The target was the head stabilization/decoration protein.

Target sequence: MSYTDISNVYLYGNSEHKNYPVDVVDVVVTADTKIGDILNASGVLIAAADEANATFILIDERVTVDGGLAAGTHKLKVLARDCGVGESYIQVAAGADLAAAKTALEALGFKFESQLSA

Starting minibinder sequence: MSDKIMIAIVEQYKKNFTKPETKRLANEVLDALKKGKSPKETIKALAPLIKALAKDPKYKSLAEQLRIVAKLWGEDNGLSEKEVDAILNN

A model of the two together, with the target as the first chain:
Amino acid sequence: MSYTDISNVYLYGNSEHKNYPVDVVDVVVTADTKIGDILNASGVLIAAADEANATFILIDERVTVDGGLAAGTHKLKVLARDCGVGESYIQVAAGADLAAAKTALEALGFKFESQLSA
Amino acid sequence: MSDKIMIAIVEQYKKNFTKPETKRLANEVLDALKKGKSPKETIKALAPLIKALAKDPKYKSLAEQLRIVAKLWGEDNGLSEKEVDAILNN
Repeated sequence: MSYTDISNVYLYGNSEHKNYPVDVVDVVVTADTKIGDILNASGVLIAAADEANATFILIDERVTVDGGLAAGTHKLKVLARDCGVGESYIQVAAGADLAAAKTALEALGFKFESQLSA
Repeated sequence: MSDKIMIAIVEQYKKNFTKPETKRLANEVLDALKKGKSPKETIKALAPLIKALAKDPKYKSLAEQLRIVAKLWGEDNGLSEKEVDAILNN
């Protein structure tokens, strides 16, 4: 519950402000949707064979609120570019390759950090 | 879930397909969505695509994700969960 808030995922942004890393995009929400979900460009959790299409990391706190979002499509905040991300609380669908998804995101300027220091 | 979002999801997934059969099945789903066919007809077009993907270990996870998306779309378009499951499981 407390371990998956935005501060464990979104560590830092682009200090130049020209490339602010947060967008609002359509995200397909299920009961299992969490902060740190890695999504493709259509807002769907990365599944196997889709890892190269990793585009966003979900950071919208509304997914953590019990009864807050019905299953379906919602406009939610995501990380989309040039940011630092704590790697301990990000995920893809079961059976997908997290490392491959991270590699795709690195091409978009994401940097992944160990969170042992919090 | 709008038809535009569903079209984008299917088009995104289709980029990962290498077999002519799965490309053809994806195109049939896209055709149903773009022409505004009934929700039942659209889910019927999705069923063989999902089934074909599920048979291939490379796409098993993607097939499960597409099943989840199809259920959400079908329910948003007036089908019950039971109706969607019955079509997708046949």

All structures and binding effects described here were computed, and none was measured.

The first mutant made the swaps Met1Gly and Ile68Leu in the starting binder. Their predicted effect was weaker binding, so the starting design remained the template, the best design so far on which the next mutant was built. Met1, at the binder's N-terminus, had rested against target Val28, while Ile68 in helix 4 only grazed target Thr30. Glycine has no side chain to cover a valine, which may have mattered, but the mutant could not be placed reliably on the target.

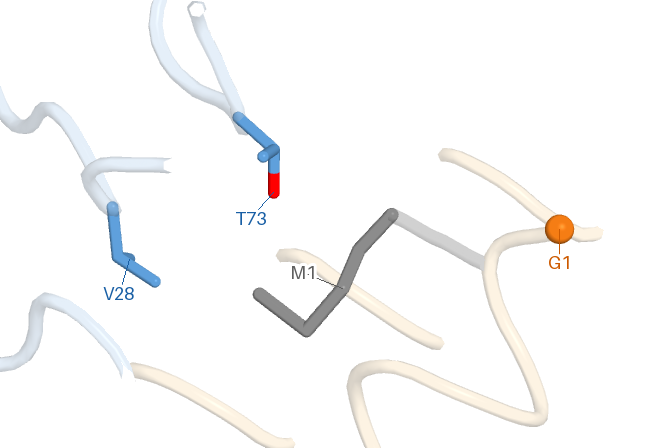
Met1Gly overlaid on the template's pose near target Val28 and Thr73, with the old side chain gray, the new residue orange and target residues blue. Here and below, any dashes link polar atoms that lie close in one sampled model; some don't hold up in repeat predictions, and the text doesn't count them.

Ile5Phe with Ile68Glu was flagged for a possible large loss of affinity, and the template was kept. Ile5 in helix 1 had packed against Asp26 and Thr73 on the target's strands. The mutant gave no dependable pose. A phenyl ring might have been too bulky there, but its effect could not be separated from that of the new charge at binder position 68.

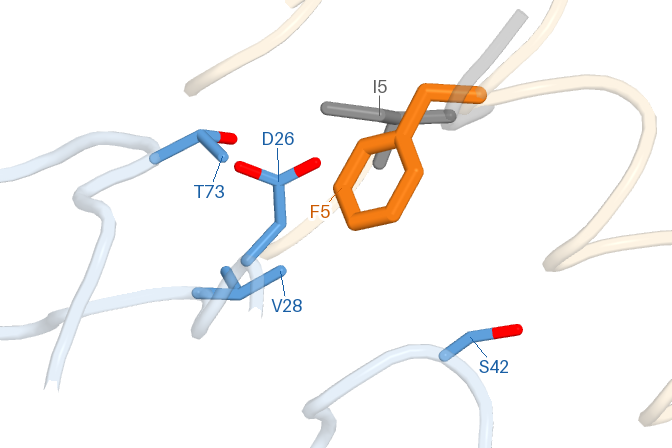
Ile5Phe beside target Asp26, Val28, Ser42 and Thr73.

After Ala8Leu and Asn16Asp, both in helix 1, the interface was predicted to be far less stable. Binder Ala8 had made a backbone hydrogen bond to target Ser42, and Asn16 had hydrogen-bonded to target Asp50, Asn53 and the backbone of Ala49. No clear binding mode emerged. Aspartate lacks asparagine's donor group and would bring a negative charge toward Asp50, a plausible penalty, although the larger leucine could also have interfered.

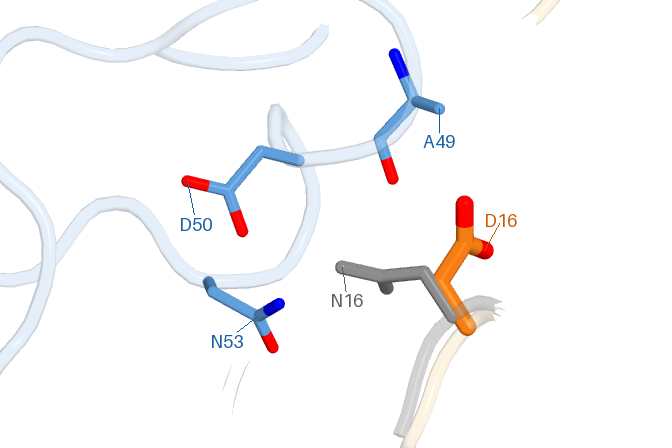
Asn16Asp overlaid on the template's pose, with target Ala49, Asp50 and Asn53.

Relative to the template, Tyr13Trp, Asn16Glu and Leu62Pro seemed in the prediction to strongly disfavor complex formation. Binder Tyr13 and Asn16 had both contacted target Asp50, and Leu62 had lightly brushed the target loop from Ala47 to Asp50. The new contacts could not be established. Glutamate may have repelled Asp50, and proline, which lacks a backbone NH, may have distorted helix 4.

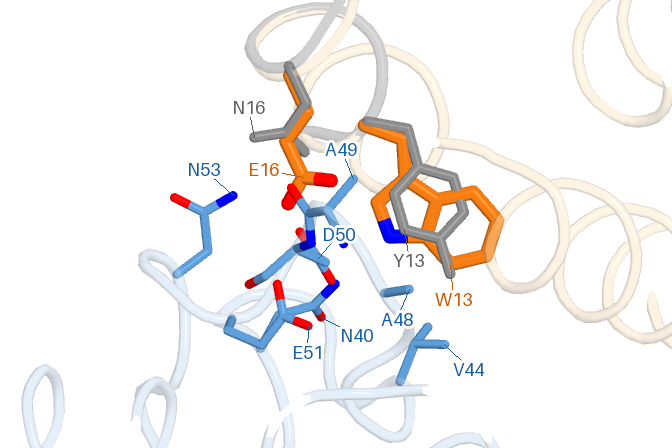
Asn16Glu and Tyr13Trp superposed on the template's pose, near target Val44, Ala49, Asp50 and Asn53.

The expected effect of Asp3Asn, Leu62Met and Ile68Glu was stronger binding, and this mutant became the template. Where Leu62 had only skimmed the target loop, Met62 packed against Ala49, as binder Lys58 now did too. Position 3 still made no lasting contact, and Glu68 stayed at the fringe of target Thr30. Binder Ile5, Gln12 and Gln65 lost their packing on target Asp26, Asn53 and Val44, respectively. A long, flexible methionine reaching a small nonpolar residue was an attractive explanation, though no swap was isolated. Since Glu68 was tolerated here, suspicion for the earlier loss shifted toward Ile5Phe.

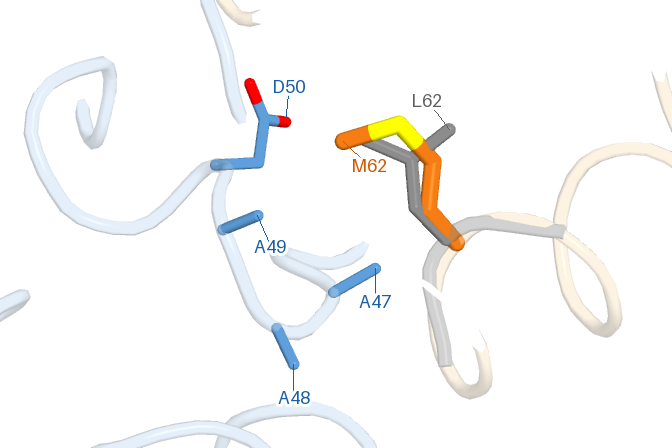
Leu62Met beside target Ala47, Ala48, Ala49 and Asp50.

Ile5Tyr, Ile9Asn and Asn16Gly drew a flag for a large predicted drop in affinity. In the template, Ile5 lay on target Thr73, Ile9 lay on target Val44, and Asn16 bonded to target Asp50 and Asn53. The mutant's placement was uncertain. Each swap could have hurt helix 1: tyrosine added bulk, asparagine offered a polar group to a valine, and glycine removed a hydrogen-bonding side chain.

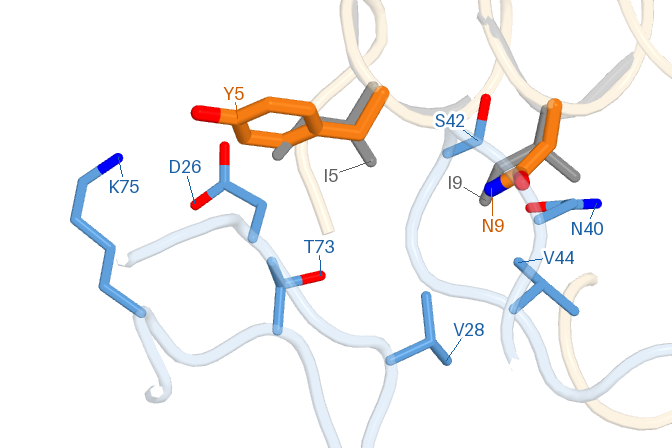
Ile5Tyr and Ile9Asn laid over the template's pose, near target Asp26, Ser42, Val44 and Thr73.

With Tyr59Phe and Ser61Thr, the modelled interface was more stable, and both swaps entered the template. Binder loop residue 59 kept its contact with target Ala49, suggesting that the ring sufficed without its hydroxyl. In helix 4, Ser61 had packed on target Ala48 and hydrogen-bonded to the backbones of Ala48 and Ala94, whereas Thr61 leaned on target Ala47. Binder Tyr13 also lost its packing on target Asp50. The pair thus came out ahead despite losing hydrogen bonds, perhaps because less polar side chains suited this alanine-rich surface.

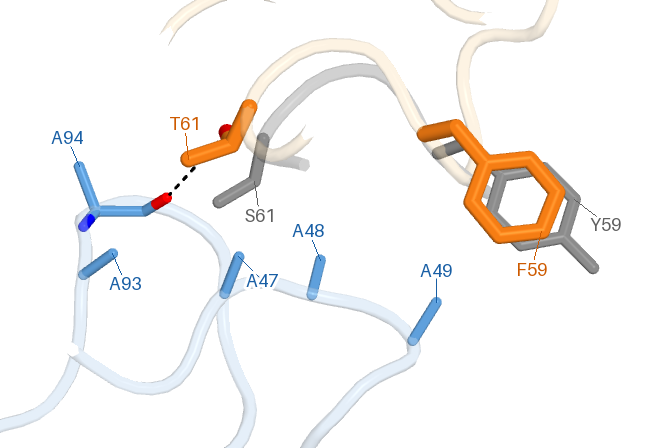
Ser61Thr and Tyr59Phe with target Ala47, Ala48, Ala49, Ala93 and Ala94.

Against this new template, Ile5Asp, Gln12Ala and Met62Ala were predicted to disfavor the complex heavily. Here Ile5 contacted target Asp26 and Thr73, Gln12 in helix 1 contacted target Asn40 and Ser42, and Met62 sat against target Asp50. The mutant had no trustworthy pose. The alanines presumably gave up packing, while Asp5 would have faced another acid in Asp26.

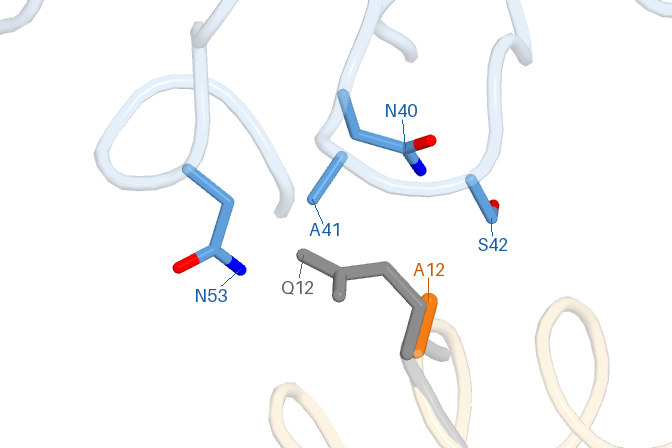
Gln12Ala overlaid on the template's pose, with target Asn40, Ala41, Ser42 and Asn53.

The computed effect of Gln12Glu and Val69Ile was tighter binding, and both were carried forward. Glu12 kept the packing on target Asn40 and Ser42, and added both packing on Ala41 and a hydrogen bond to its backbone. A carboxylate is a good acceptor for an exposed loop NH. In helix 4, Val69 had scarcely reached target Val28, but Ile69, one carbon larger, settled against target Val44. Binder Ile9 also gained contact with target Ser42. Either swap, or both, could have supplied the improvement.

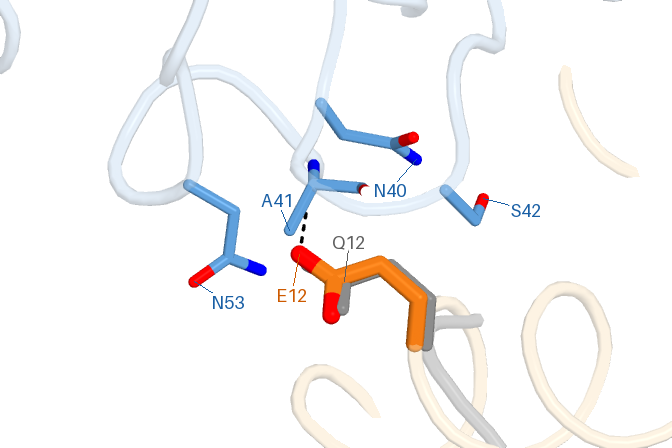
Gln12Glu beside target Asn40, Ala41, Ser42 and Asn53.

Ile5Arg, Thr61Ile and Met62Arg were flagged for a steep fall in predicted affinity. The old side chains had packed against the target, Ile5 on Asp26 and Thr73, Thr61 on Ala47 and Met62 on Asp50. Arginines near aspartates might look promising, but no reliable complex appeared to support salt bridges. These sites may have depended more on fit than on opposite charge.

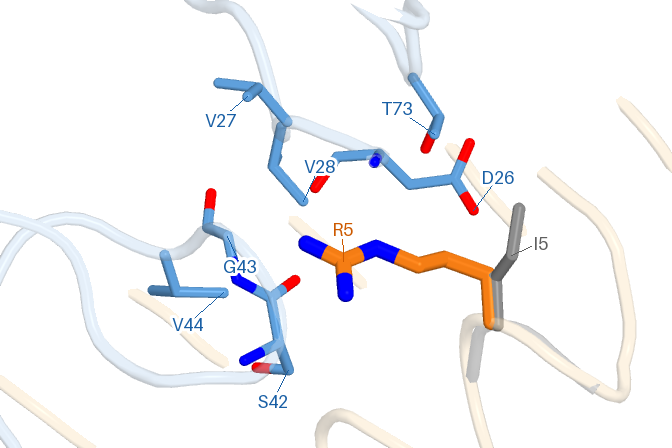
Ile5Arg superposed on the template's pose, near target Asp26, Val28, Ser42 and Thr73.

After Glu12Trp and Asn16Arg, the computed interface was much less stable. These swaps replaced the side chains that had hydrogen-bonded to the target's Ala41 backbone and to its Asp50 and Asn53. The mutant's orientation was unresolved, and it seemed likely that such large residues could not reproduce those polar contacts.

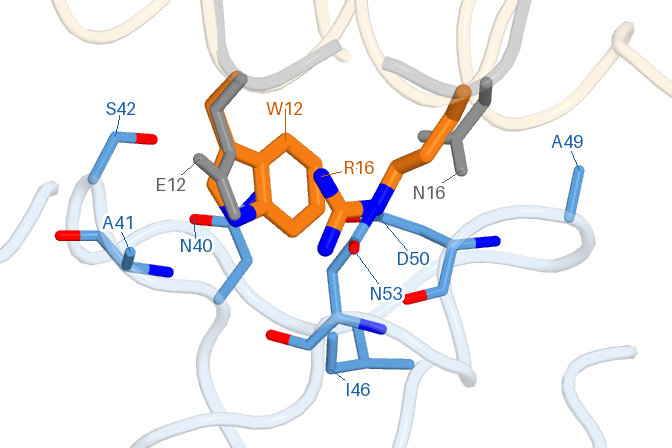
Glu12Trp and Asn16Arg laid over the template's pose, near target Asn40, Ala41, Ser42, Asp50 and Asn53.

Compared with the template, Glu12Ala and Gln65Val appeared in the model to strongly disfavor binding. Ala12 lost the packing on target Asn40, Ala41 and Ser42 along with the bond to Ala41, leaving only glancing contacts. Gln65 in helix 4 had hydrogen-bonded to the backbone of target Leu45, whereas Val65 merely brushed target Val44 and Ala47. Binder Tyr13 shifted from target Val44 to Asp50, and binder Ala8 gained a backbone bond to target Ser42. Neither new side chain could bond to the target's backbone, which probably contributed to the loss.

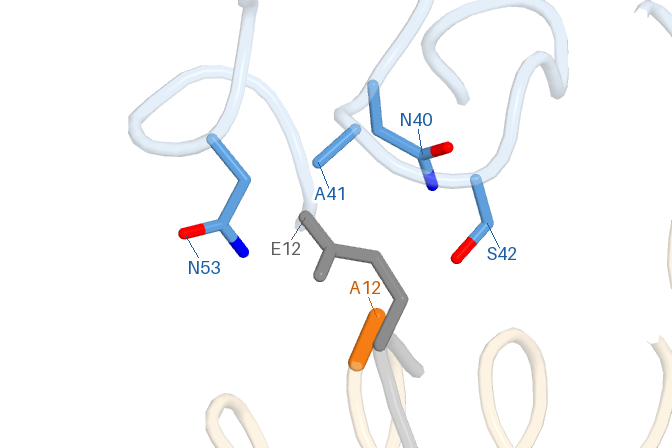
Glu12Ala with target Asn40, Ala41, Ser42 and Asn53.

The predicted effect of Ile5Asn, Ile9Thr and Asn16Lys was far weaker binding. Ile5 had covered target Asp26 and Thr73, and Ile9 had covered target Ser42 and Val44. No convincing pose was found. Making both residues polar may have eroded that packing, and lysine, which only donates hydrogen bonds, may have been a poor substitute for the amide facing target Asp50 and Asn53.

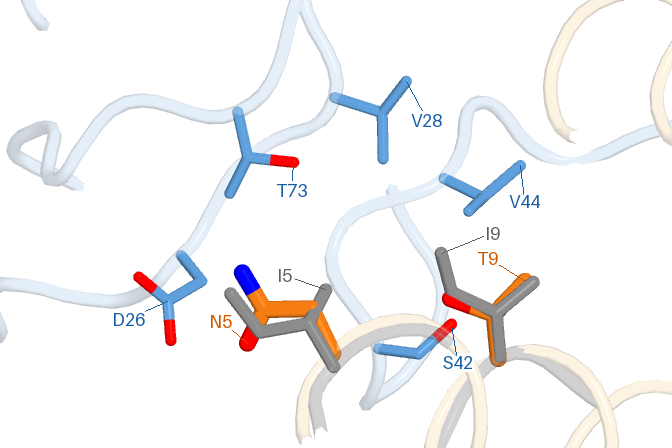
Ile5Asn and Ile9Thr overlaid on the template's pose, with target Asp26, Val28, Ser42, Val44 and Thr73.

The flag on Ile9His, Lys15Leu and Gln65Val was a large expected loss of affinity. Lys15 in helix 1 had hardly touched target Asn53, whereas Ile9 had packed on target Ser42 and Val44, and Gln65 had bonded to target Leu45. The mutant's contacts remained unknown. Gln65Val had now appeared in two large losses, but each time another interface residue had changed with it.

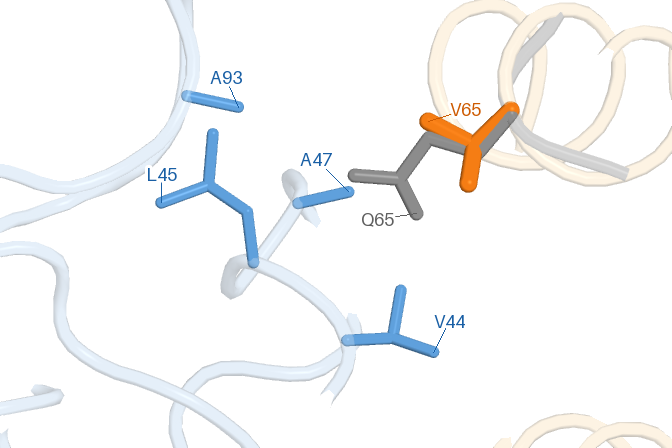
Gln65Val superposed on the template's pose, with target Val44, Leu45, Ala47 and Ala93.

Following Glu12Ile and Leu72Met, the interface was predicted to be about as stable as before, and the template stayed unchanged. Ile12 gave up the hydrogen bond to target Ala41 but packed against target Asn40 and Asn53. In helix 4, Leu72 had rested on target Ala71 and Gly72, while Met72 reached target Val28. The Glu12 bond therefore looked dispensable in this setting, perhaps because new packing at one or both positions compensated.

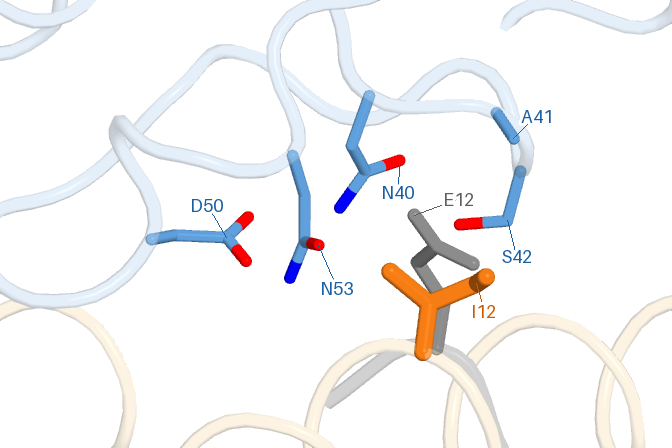
Glu12Ile beside target Asn40, Ala41, Ser42, Asp50 and Asn53.

Relative to the template, Glu12Arg, Asn16Asp and Gln65Asn were computed to disfavor complex formation sharply. All three original side chains had made hydrogen bonds to the target, and the mutant could not be positioned with confidence. Arg12 reversed the charge beside target Ala41, Asp16 again set an acid near target Asp50, and Asn65 may have been too short to reach target Leu45.

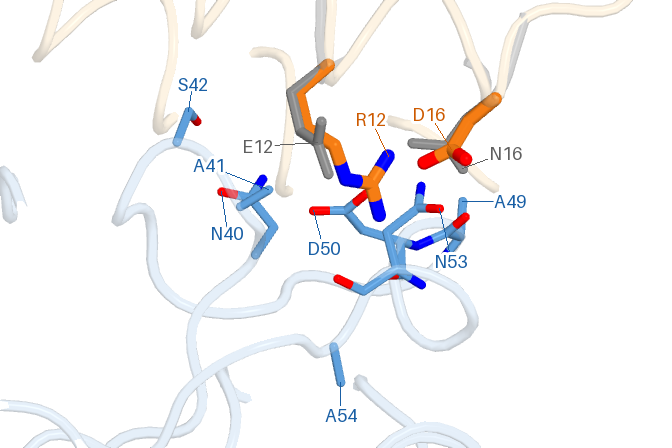
Glu12Arg and Asn16Asp laid over the template's pose, near target Asn40, Ala41, Ser42, Asp50 and Asn53.

The modelled effect of Glu12Lys and Thr61Ile was much weaker binding. With no settled pose, only the old contacts offered clues. Lysine could not take over glutamate's role as an acceptor for the backbone of target Ala41, and isoleucine might have crowded target Ala47, where threonine had fitted.

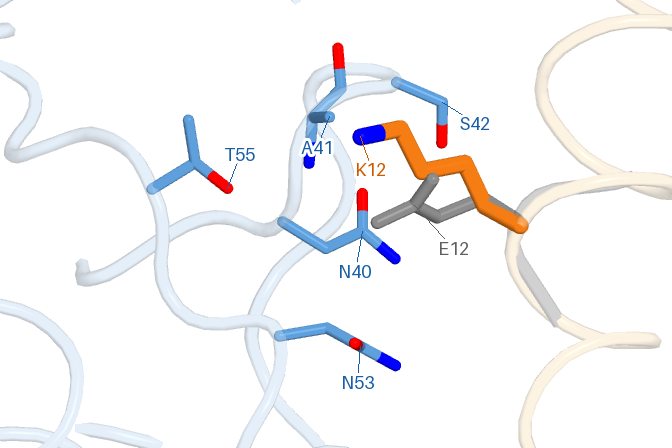
Glu12Lys overlaid on the template's pose, near target Asn40, Ala41, Ser42 and Asn53.

Ile5Asp with Thr61Ser was flagged for a predicted loss of affinity. Asp5 still packed on target Thr73 and even hydrogen-bonded to it, but its negative charge lay close to target Asp26. Ser61 contacted target Ala48 instead of Ala47. Elsewhere, binder Ile9 and Leu72 lost their packing on target Ser42 and Gly72, respectively, Tyr13 moved from target Val44 to Asp50, and Gln65 picked up target Ala47. Repulsion plausibly outweighed the new bond, though the return to serine may have shared the blame.

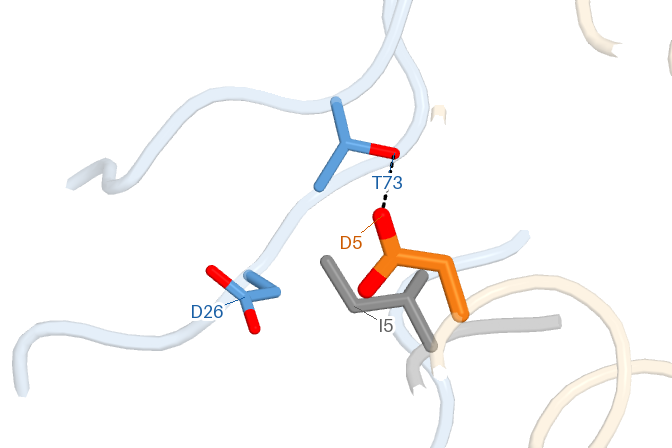
Ile5Asp beside target Asp26 and Thr73.

After Ile5Asp and Asn16Leu, the interface was expected to be far less stable. Asp5 again sat near the like charge of target Asp26, now without packing on Thr73. Leu16 touched target Asp50 but could not keep the hydrogen bonds to it and to Asn53. Binder Glu12 lost its packing on target Asn40 and its bond to Ala41, and Ile9 lost target Ser42. New contacts from binder Met1 to target Val28 and from Gln65 to target Ala47 did not make up for this. The drop exceeded that of the previous Asp5 mutant, consistent with an important role for the Asn16 amide.

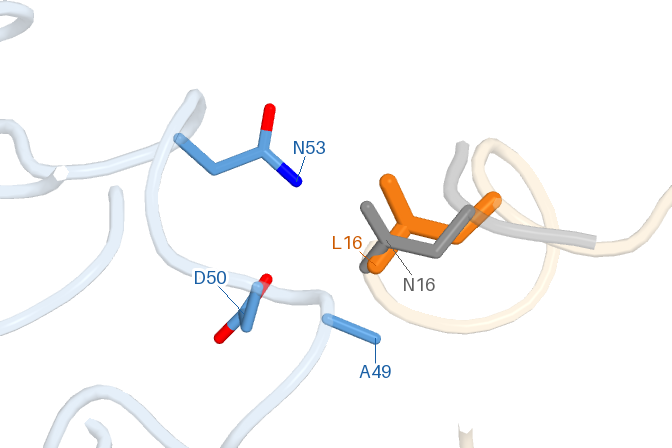
Asn16Leu with target Ala49, Asp50 and Asn53.

The best design overall was the template that combined Asp3Asn, Gln12Glu, Tyr59Phe, Ser61Thr, Leu62Met, Ile68Glu and Val69Ile. It was predicted to bind far better than the starting design, and its interface was modelled with confidence.

Final sequence: MSNKIMIAIVEEYKKNFTKPETKRLANEVLDALKKGKSPKETIKALAPLIKALAKDPKFKTMAEQLREIAKLWGEDNGLSEKEVDAILNN

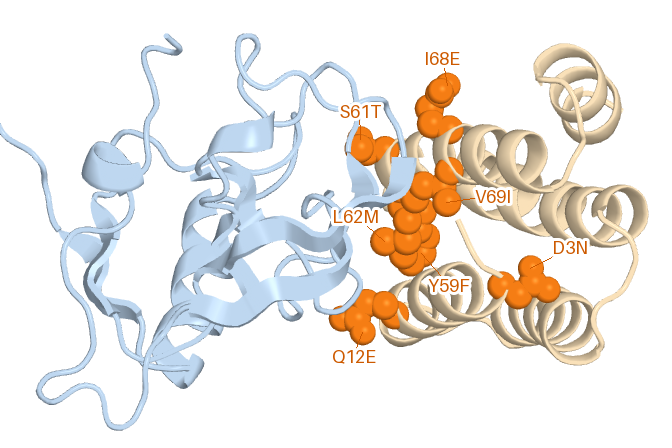
The whole final complex, with the target pale blue, the binder pale orange and the side chains that differ from the start as orange spheres.

The predictions favored a binder that combined medium-sized nonpolar side chains with well-placed hydrogen bonds. On helix 1, this meant isoleucine at position 5 against target Asp26 and Thr73, isoleucine at 9 against target Ser42 and Val44, and tyrosine at 13, also on Val44. Position 12 suited a glutamate bonded to the backbone of target Ala41, although isoleucine was tolerated alongside Leu72Met. Position 16 suited a neutral asparagine bonded to target Asp50 and Asn53. Every mutant that replaced it fared far worse, though none changed it alone.

On helix 4 and the preceding loop, the favored design met the target's alanine-rich loop with Lys58 and Phe59 on Ala49, Thr61 on Ala47 and Met62 on Asp50. The long amide of Gln65 reached the backbone of target Leu45, while nonpolar Ile69 covered target Val44 and Leu72 covered target Ala71 and Gly72.

The predictions argued against aromatic, polar or charged residues at binder position 5, polar ones at 9, and alanine, tryptophan or a positive charge at 12. They also disfavored mutants with isoleucine at 61, with proline, alanine or arginine at 62, or with a shorter side chain at 65. Because swaps always came in groups, these preferences were inferred from combinations. Near the target's aspartates, mutants that added charge of either sign fared worse, and the predictions favored keeping nonpolar packing and a neutral amide there.